Mutational analysis of a nanobody against a FeoA-like domain

The target was the ferrous iron transporter FeoA-like domain-containing protein.

Target sequence: MLSRSSDAVPLPLTDPSRPVVCVKVVAGHRLRQRLADLGIVPGTELNVVRPHAPGGPLVVEVRGSRLALGQGMAHGILVVPADTDGS

Starting nanobody (binder), numbered sequentially along the chain: QVQLVESGGGLVQAEGSLRLSCLVSGDDLSESVLGWYRQAPGKQREFVARISVFGEAKYADSVRGRFTISKDNSKKTLYLQMGSLQPEDTAVYYCRLLSERHYWGQGTQVTVSS

In silico complex, binder last:
Amino acid sequence: MLSRSSDAVPLPLTDPSRPVVCVKVVAGHRLRQRLADLGIVPGTELNVVRPHAPGGPLVVEVRGSRLALGQGMAHGILVVPADTDGS
Amino acid sequence: QVQLVESGGGLVQAEGSLRLSCLVSGDDLSESVLGWYRQAPGKQREFVARISVFGEAKYADSVRGRFTISKDNSKKTLYLQMGSLQPEDTAVYYCRLLSERHYWGQGTQVTVSS
Repeated sequence: MLSRSSDAVPLPLTDPSRPVVCVKVVAGHRLRQRLADLGIVPGTELNVVRPHAPGGPLVVEVRGSRLALGQGMAHGILVVPADTDGS
Repeated sequence: QVQLVESGGGLVQAEGSLRLSCLVSGDDLSESVLGWYRQAPGKQREFVARISVFGEAKYADSVRGRFTISKDNSKKTLYLQMGSLQPEDTAVYYCRLLSERHYWGQGTQVTVSS
């Protein structure tokens, strides 16, 4: 999946310099519920704090707190830039 | 296909109030993230407010306490209640659906006279 500023991409593929907004969680019911319990639902603003080495967990900031997300969990979170100016 | 149609803009005096509506067709509002943006002449489009699928609202600092975002899923309508309006709020206001694809309304003009 190619990253574009106007289309949603999986969270690990985003530019960590800008906040993003979750627009969809692509996961089974149990994983979707776990993400919701962590406060990650469509509409949630996230920041990738700093991408770690490949294969490691992705660290995100949500509501001022930092969460470590496993790769499978993170790839199910589709996001767009939070302040994208569409044309 | 998704369509967004804003309405409710107009001319209002400072300290006045106005309610914007955005009718959303072709999608399920209960599953959608929606927001309002605005663009004043000569300025970049800026974020105003966003509402999550569970109804949690976020506001730009410049409008917090004066504006309220809400939605009515049964009417497929997003609202922006604007109070204590100032001339600096003059702009074209846009409805946006945040999804895998990028959807914007056509905009509605709000003009606040002093």

All structures and outcomes below are a structural model's predictions, plausible but untested by experiment.

The first variant combined V to R at position 33, L to F at position 98 and S to R at position 99. Binder V33, in CDR1, had packed against target P42 and G43, while L98 and S99, in CDR3, grazed target V23 and V80. The mutant was expected to bind less avidly than its parent, the starting design. It found no reliable placement, possibly because of the added bulk.

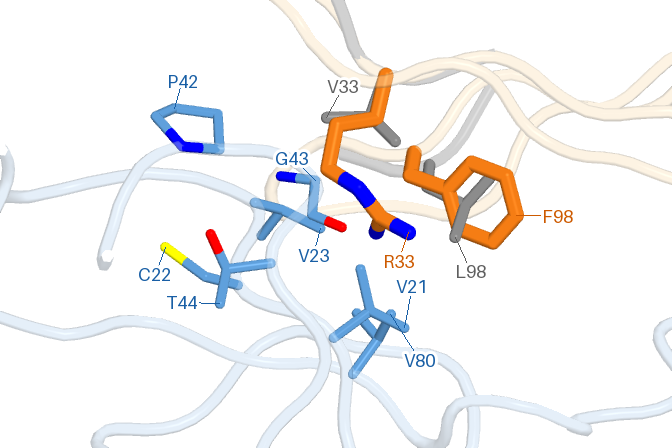
Mutations at positions 33 and 98, overlaid on the parent's pose near target V23, P42, G43 and V80, with old side chains gray, new ones orange and target residues blue. Here and below, any dashes link polar atoms that lie close in one sampled model; the text counts only contacts that most of the models share.

The next mutation, R to A at position 96, replaced a CDR3 residue with no stable target contact. It was predicted to leave binding essentially unchanged and was not kept. Alanine made no lasting contact either.

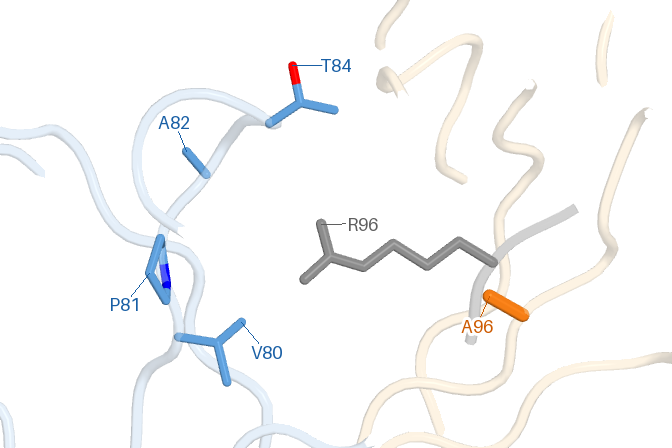
R to A at position 96, with target V80, P81, A82 and T84.

V to L at position 33 was combined with R to F at position 50 and H to T at position 102. Binder V33 had rested on target P42 and G43, R50 (CDR2) had touched V21 and formed a salt bridge with E45, and H102 had brushed S6. Predicted affinity decreased. The pose was uncertain, and lost charge pairing or crowding could have contributed.

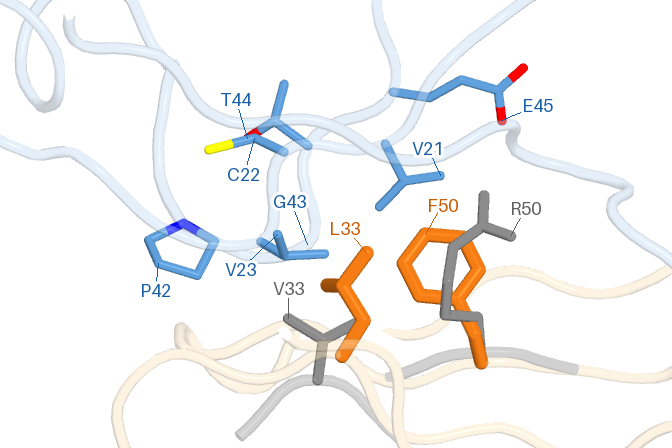
Mutations at positions 33 and 50, overlaid on the parent's pose near target V21, G43 and E45.

E to I at position 100 altered a CDR3 residue that lay against target A8, K24 and L78 and paired with the charge of K24. The computed result was no appreciable change, and the parent was retained. Isoleucine touched only A8, suggesting that the salt bridge contributed little.

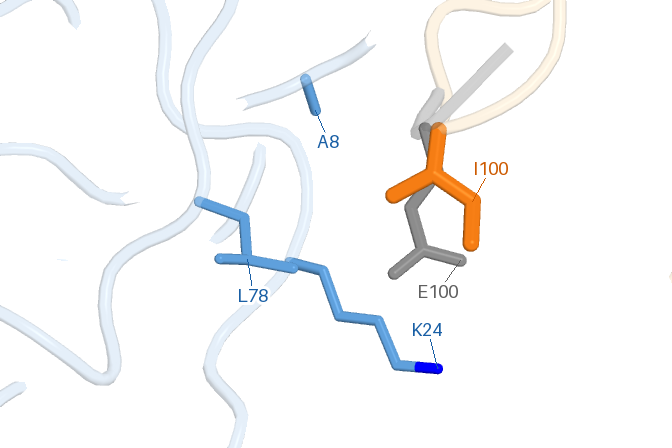
E to I at position 100, with target A8, K24 and L78.

S to F at position 52 changed a CDR2 residue resting on target G43. Modelled affinity came out lower. No dependable pose emerged, probably because a ring could not fit so close to the target backbone.

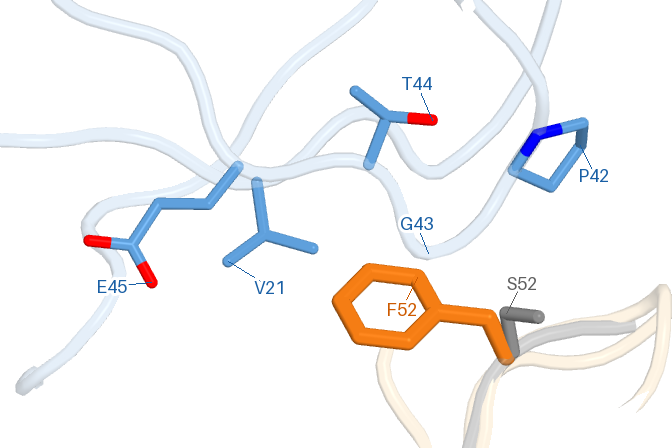
S to F at position 52, overlaid on the parent's pose near target P42, G43 and T44.

Another variant joined V to L at position 33, R to N at position 50 and R to H at position 96. Binder V33 had contacted target P42 and G43, R50 had engaged V21 and E45, and R96 had no steady partner. The mutant was expected to bind less tightly than the parent. Its placement was unresolved, and no single mutation could be blamed.

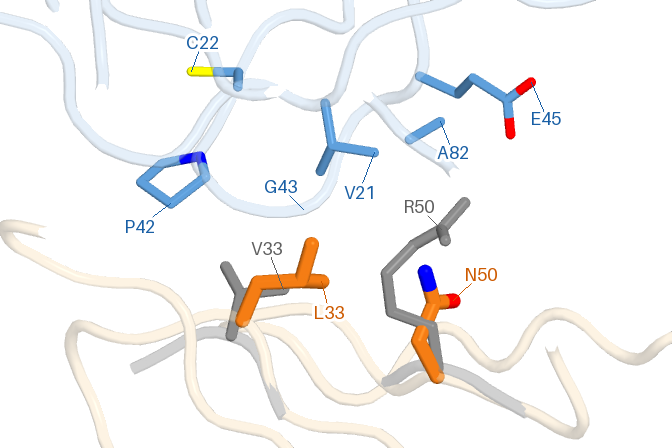
Mutations at positions 33 and 50, overlaid on the parent's pose near target P42, G43 and E45.

S to G at position 99 removed a side chain that skimmed target V23 and V80. It was predicted to strengthen binding, and the variant became the parent. The pose shifted, with glycine lightly touching A8 as well. These faint contacts did not explain the gain, although glycine's flexibility may have let CDR3 settle differently.

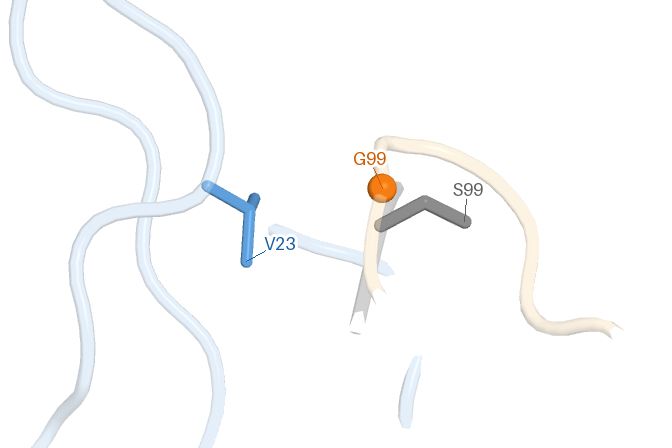
S to G at position 99, with target V23.

V to L at position 33 was then tested alone, at the site facing target P42 and G43. Predicted affinity fell sharply. The binder lacked a convincing pose, suggesting that there was no room for a longer side chain.

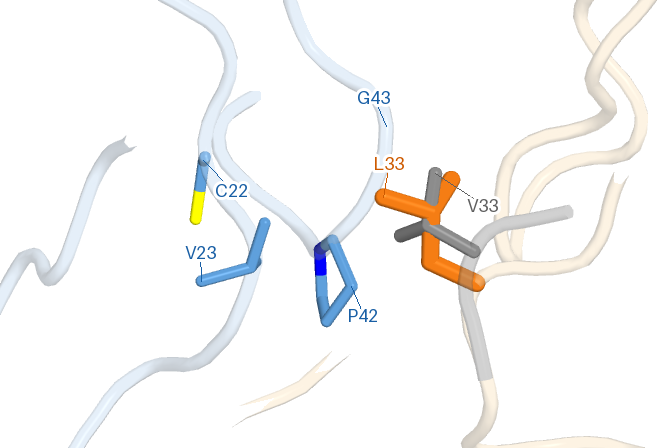
V to L at position 33, with target V23, P42 and G43.

The next variant carried V to A at position 33, S to A at position 52 and V to I at position 53. Binder V33 had contacted target P42 and G43, S52 had contacted G43, and V53 had packed on V41 and P42 with a backbone hydrogen bond to P42. The computed result was a gain, and all three were carried forward. A33 touched the target only lightly, A52 and I53 preserved the earlier contacts, and binder E56 packed against target R63. Small side chains may have allowed a closer approach, but the contributions were not separated.

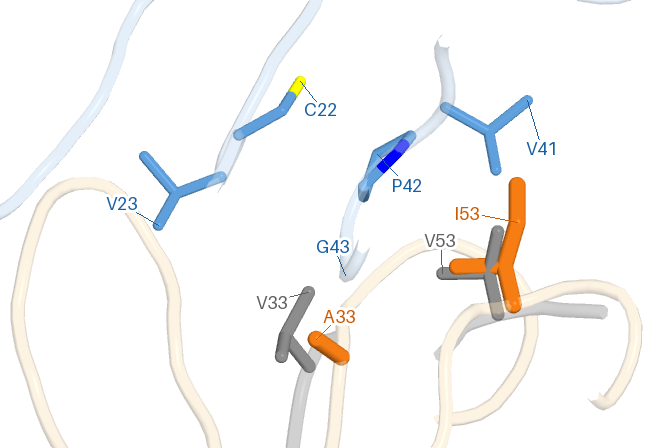
Mutations at positions 33 and 53, with target V41, P42 and G43.

F to D at position 54 replaced a CDR2 ring that leaned on target V41. Modelled affinity came out higher, making this variant the parent. Aspartate still touched V41 and took over the salt bridge with target R63 from binder E56. An acid at this position was probably better placed to meet the arginine.

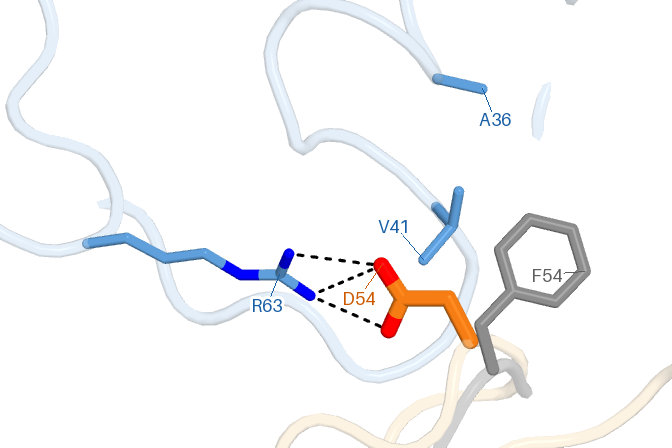
F to D at position 54, with target V41 and R63.

I to T at position 53 changed the residue that packed on target V41 and P42 and bonded to the P42 backbone. The mutant was expected to bind much as the parent did and was set aside. Threonine lost V41 but kept both interactions with P42, which apparently mattered more.

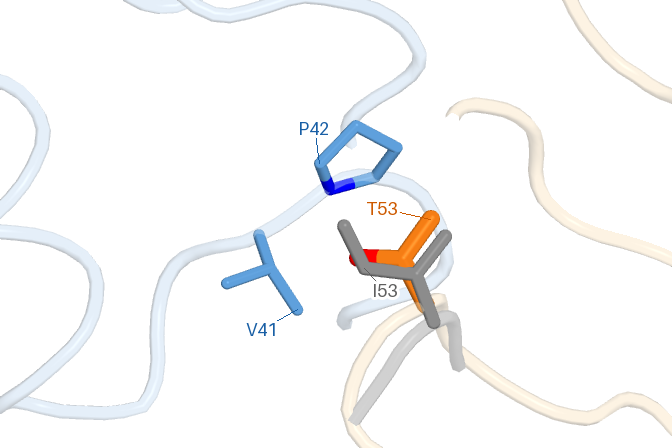
I to T at position 53, with target V41 and P42.

L to M at position 98 altered a residue in marginal contact with target V21 and V23. It was predicted to leave binding about the same and was not adopted. Methionine packed against V21, evidently to little benefit.

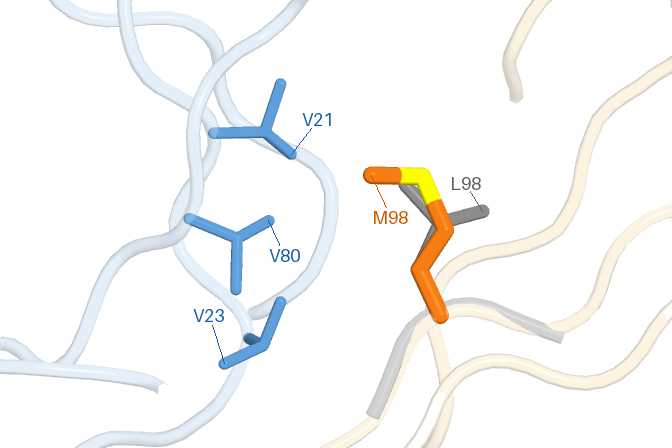
L to M at position 98, with target V21, V23 and V80.

A to T at position 33 replaced the methyl group grazing target P42 and G43. Predicted affinity decreased. Threonine packed on G43 and hydrogen-bonded to its backbone, and binder Y103 reached target L2. The cost of a branched side chain in this narrow space probably outweighed those additions.

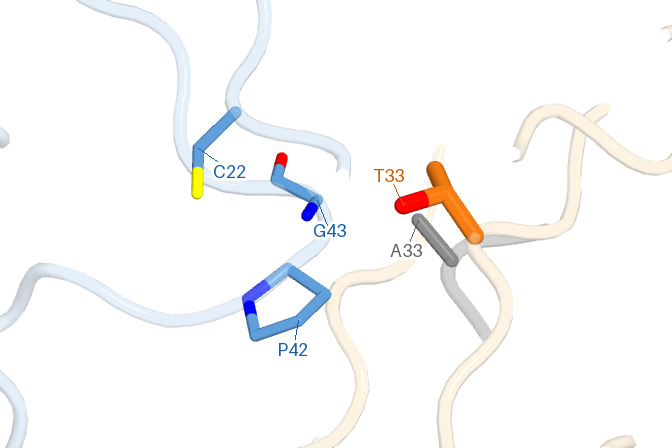
A to T at position 33, with target P42 and G43.

A to V at position 33 was combined with G to D at position 99 and H to G at position 102. All had been light contacts: binder A33 with target P42 and G43, G99 with V23 and V80, and H102 with V80. The computed result was a loss. V33 packed on P42 and G43 and L98 on V80, but D99 only skimmed V23, G102 had no stable contact, and binder E100 lost its salt bridge with target K24. Added bulk at 33 or 99 was a plausible but unisolated cause.

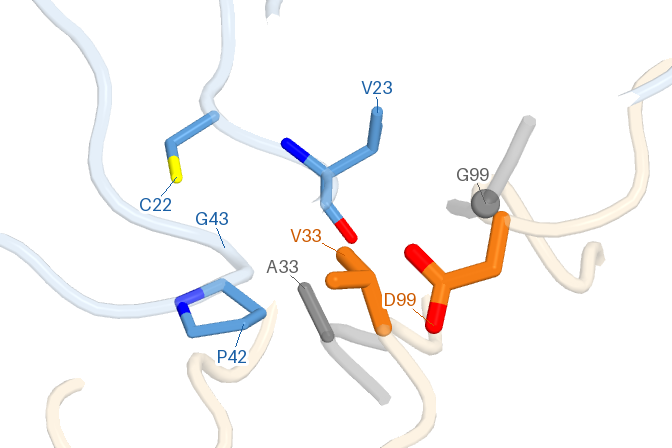
Mutations at positions 33 and 99, with target V23, P42 and G43.

D to Y at position 54 replaced the residue touching target V41 and paired with R63. Modelled affinity came out lower. Tyrosine retained V41, and the salt bridge returned to binder E56, as with phenylalanine. This supported a preference for an acid over a ring.

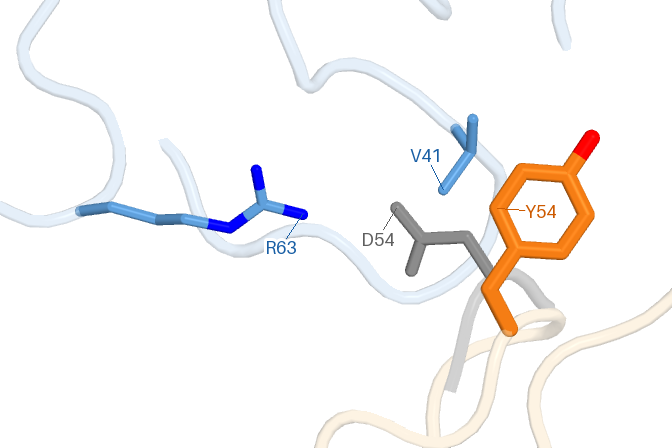
D to Y at position 54, with target V41 and R63.

A further variant combined I to T at position 53, K to Y at position 58 and E to I at position 100. Binder I53 had contacted target V41 and P42, while K58 (CDR2) and E100 had formed salt bridges with E45 and K24, respectively. The mutant was expected to bind more avidly and became the parent. In a shifted pose, T53 kept its hold on P42, and Y58 packed on T44 and E45 while hydrogen-bonding to R63 and the E45 backbone. I100 lay against K24 and bonded through its backbone to S6. Binder R50 also bonded to the target G43 backbone, and framework Y37 met target D85. The mutations at 53 and 100 had each been neutral in earlier parents, pointing to tyrosine or to a joint effect, but Y58 was never tested alone.

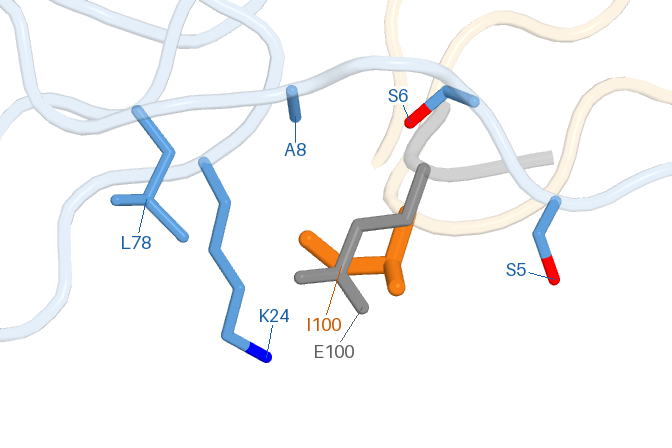
E to I at position 100, with target S6, A8, K24 and L78.

A to V at position 52 changed the residue seated on target G43. It was predicted to weaken binding greatly. Valine also reached V41, and target R63 lost its hydrogen bond with binder Y58 while pairing with E56. The extra bulk probably disturbed the fit of CDR2.

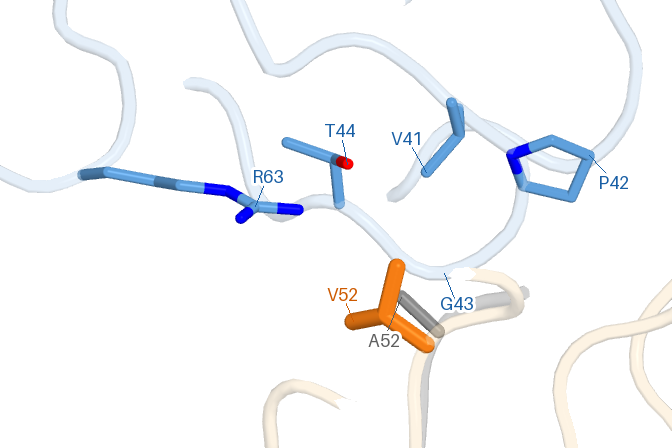
A to V at position 52, with target V41, G43 and R63.

A to K at position 52 altered the same contact with target G43. Predicted affinity dropped steeply. Lysine touched V41, G43 and T44 and hydrogen-bonded to T44, but placed a positive charge near target R63. That arginine lost its bonds to binder D54 and Y58 and paired with E56. Binder I100 gained target L78, while Y37 lost D85. Repulsion likely compounded the crowding inferred for valine and phenylalanine.

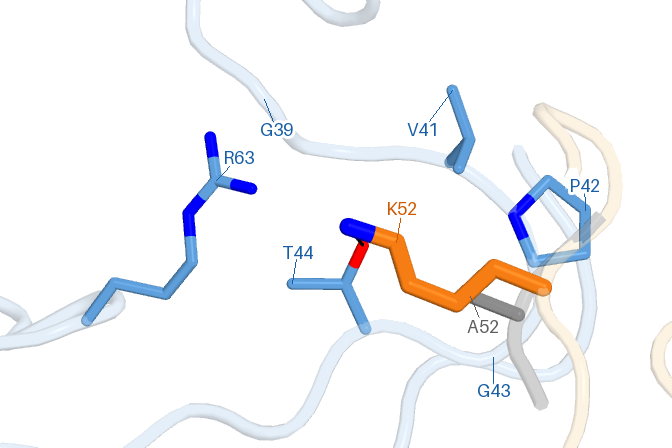
A to K at position 52, with target G43, T44 and R63.

Y to F at position 103 removed the hydroxyl from a CDR3 residue resting on target S3. The computed result was little change, and the parent was kept. Phenylalanine made no persistent contact, so this interaction appeared dispensable.

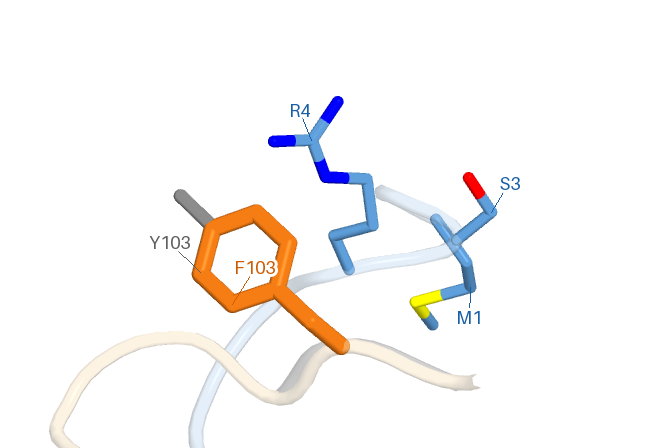
Y to F at position 103, with target M1, S3 and R4.

The best design carried A33, A52, T53, D54, Y58, G99 and I100. It had a confidently modelled interface and was predicted to bind far better than the starting nanobody.

Final sequence: QVQLVESGGGLVQAEGSLRLSCLVSGDDLSESALGWYRQAPGKQREFVARIATDGEAYYADSVRGRFTISKDNSKKTLYLQMGSLQPEDTAVYYCRLLGIRHYWGQGTQVTVSS

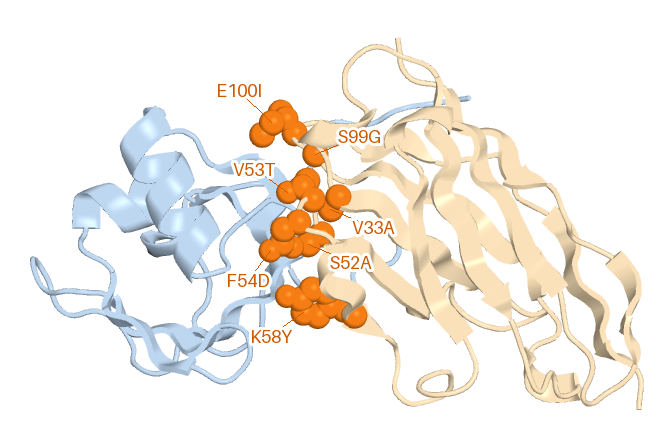
The final complex, with the target pale blue, the binder pale orange and side chains that differ from the start as orange spheres.

Overall, the predictions favored a close fit of CDR2 against target V41 to E45 and R63. Binder positions 33 and 52, facing G43, did best with alanine, and larger residues there were disfavored even when they added contacts. Position 53 accepted isoleucine or threonine, both preserving the backbone bond to P42. Around target R63, the model favored an acid rather than a ring at 54, supported tyrosine at 58 within a combination, and disfavored lysine at 52. Binder R50 paired with target E45 and appears worth keeping, although it was only replaced alongside the damaging leucine at 33. In CDR3, glycine was favored at 99, and the final loop formed backbone hydrogen bonds with target R4 and S6, while the side chains at 96, 98, 100 and 103 tolerated the single substitutions tried.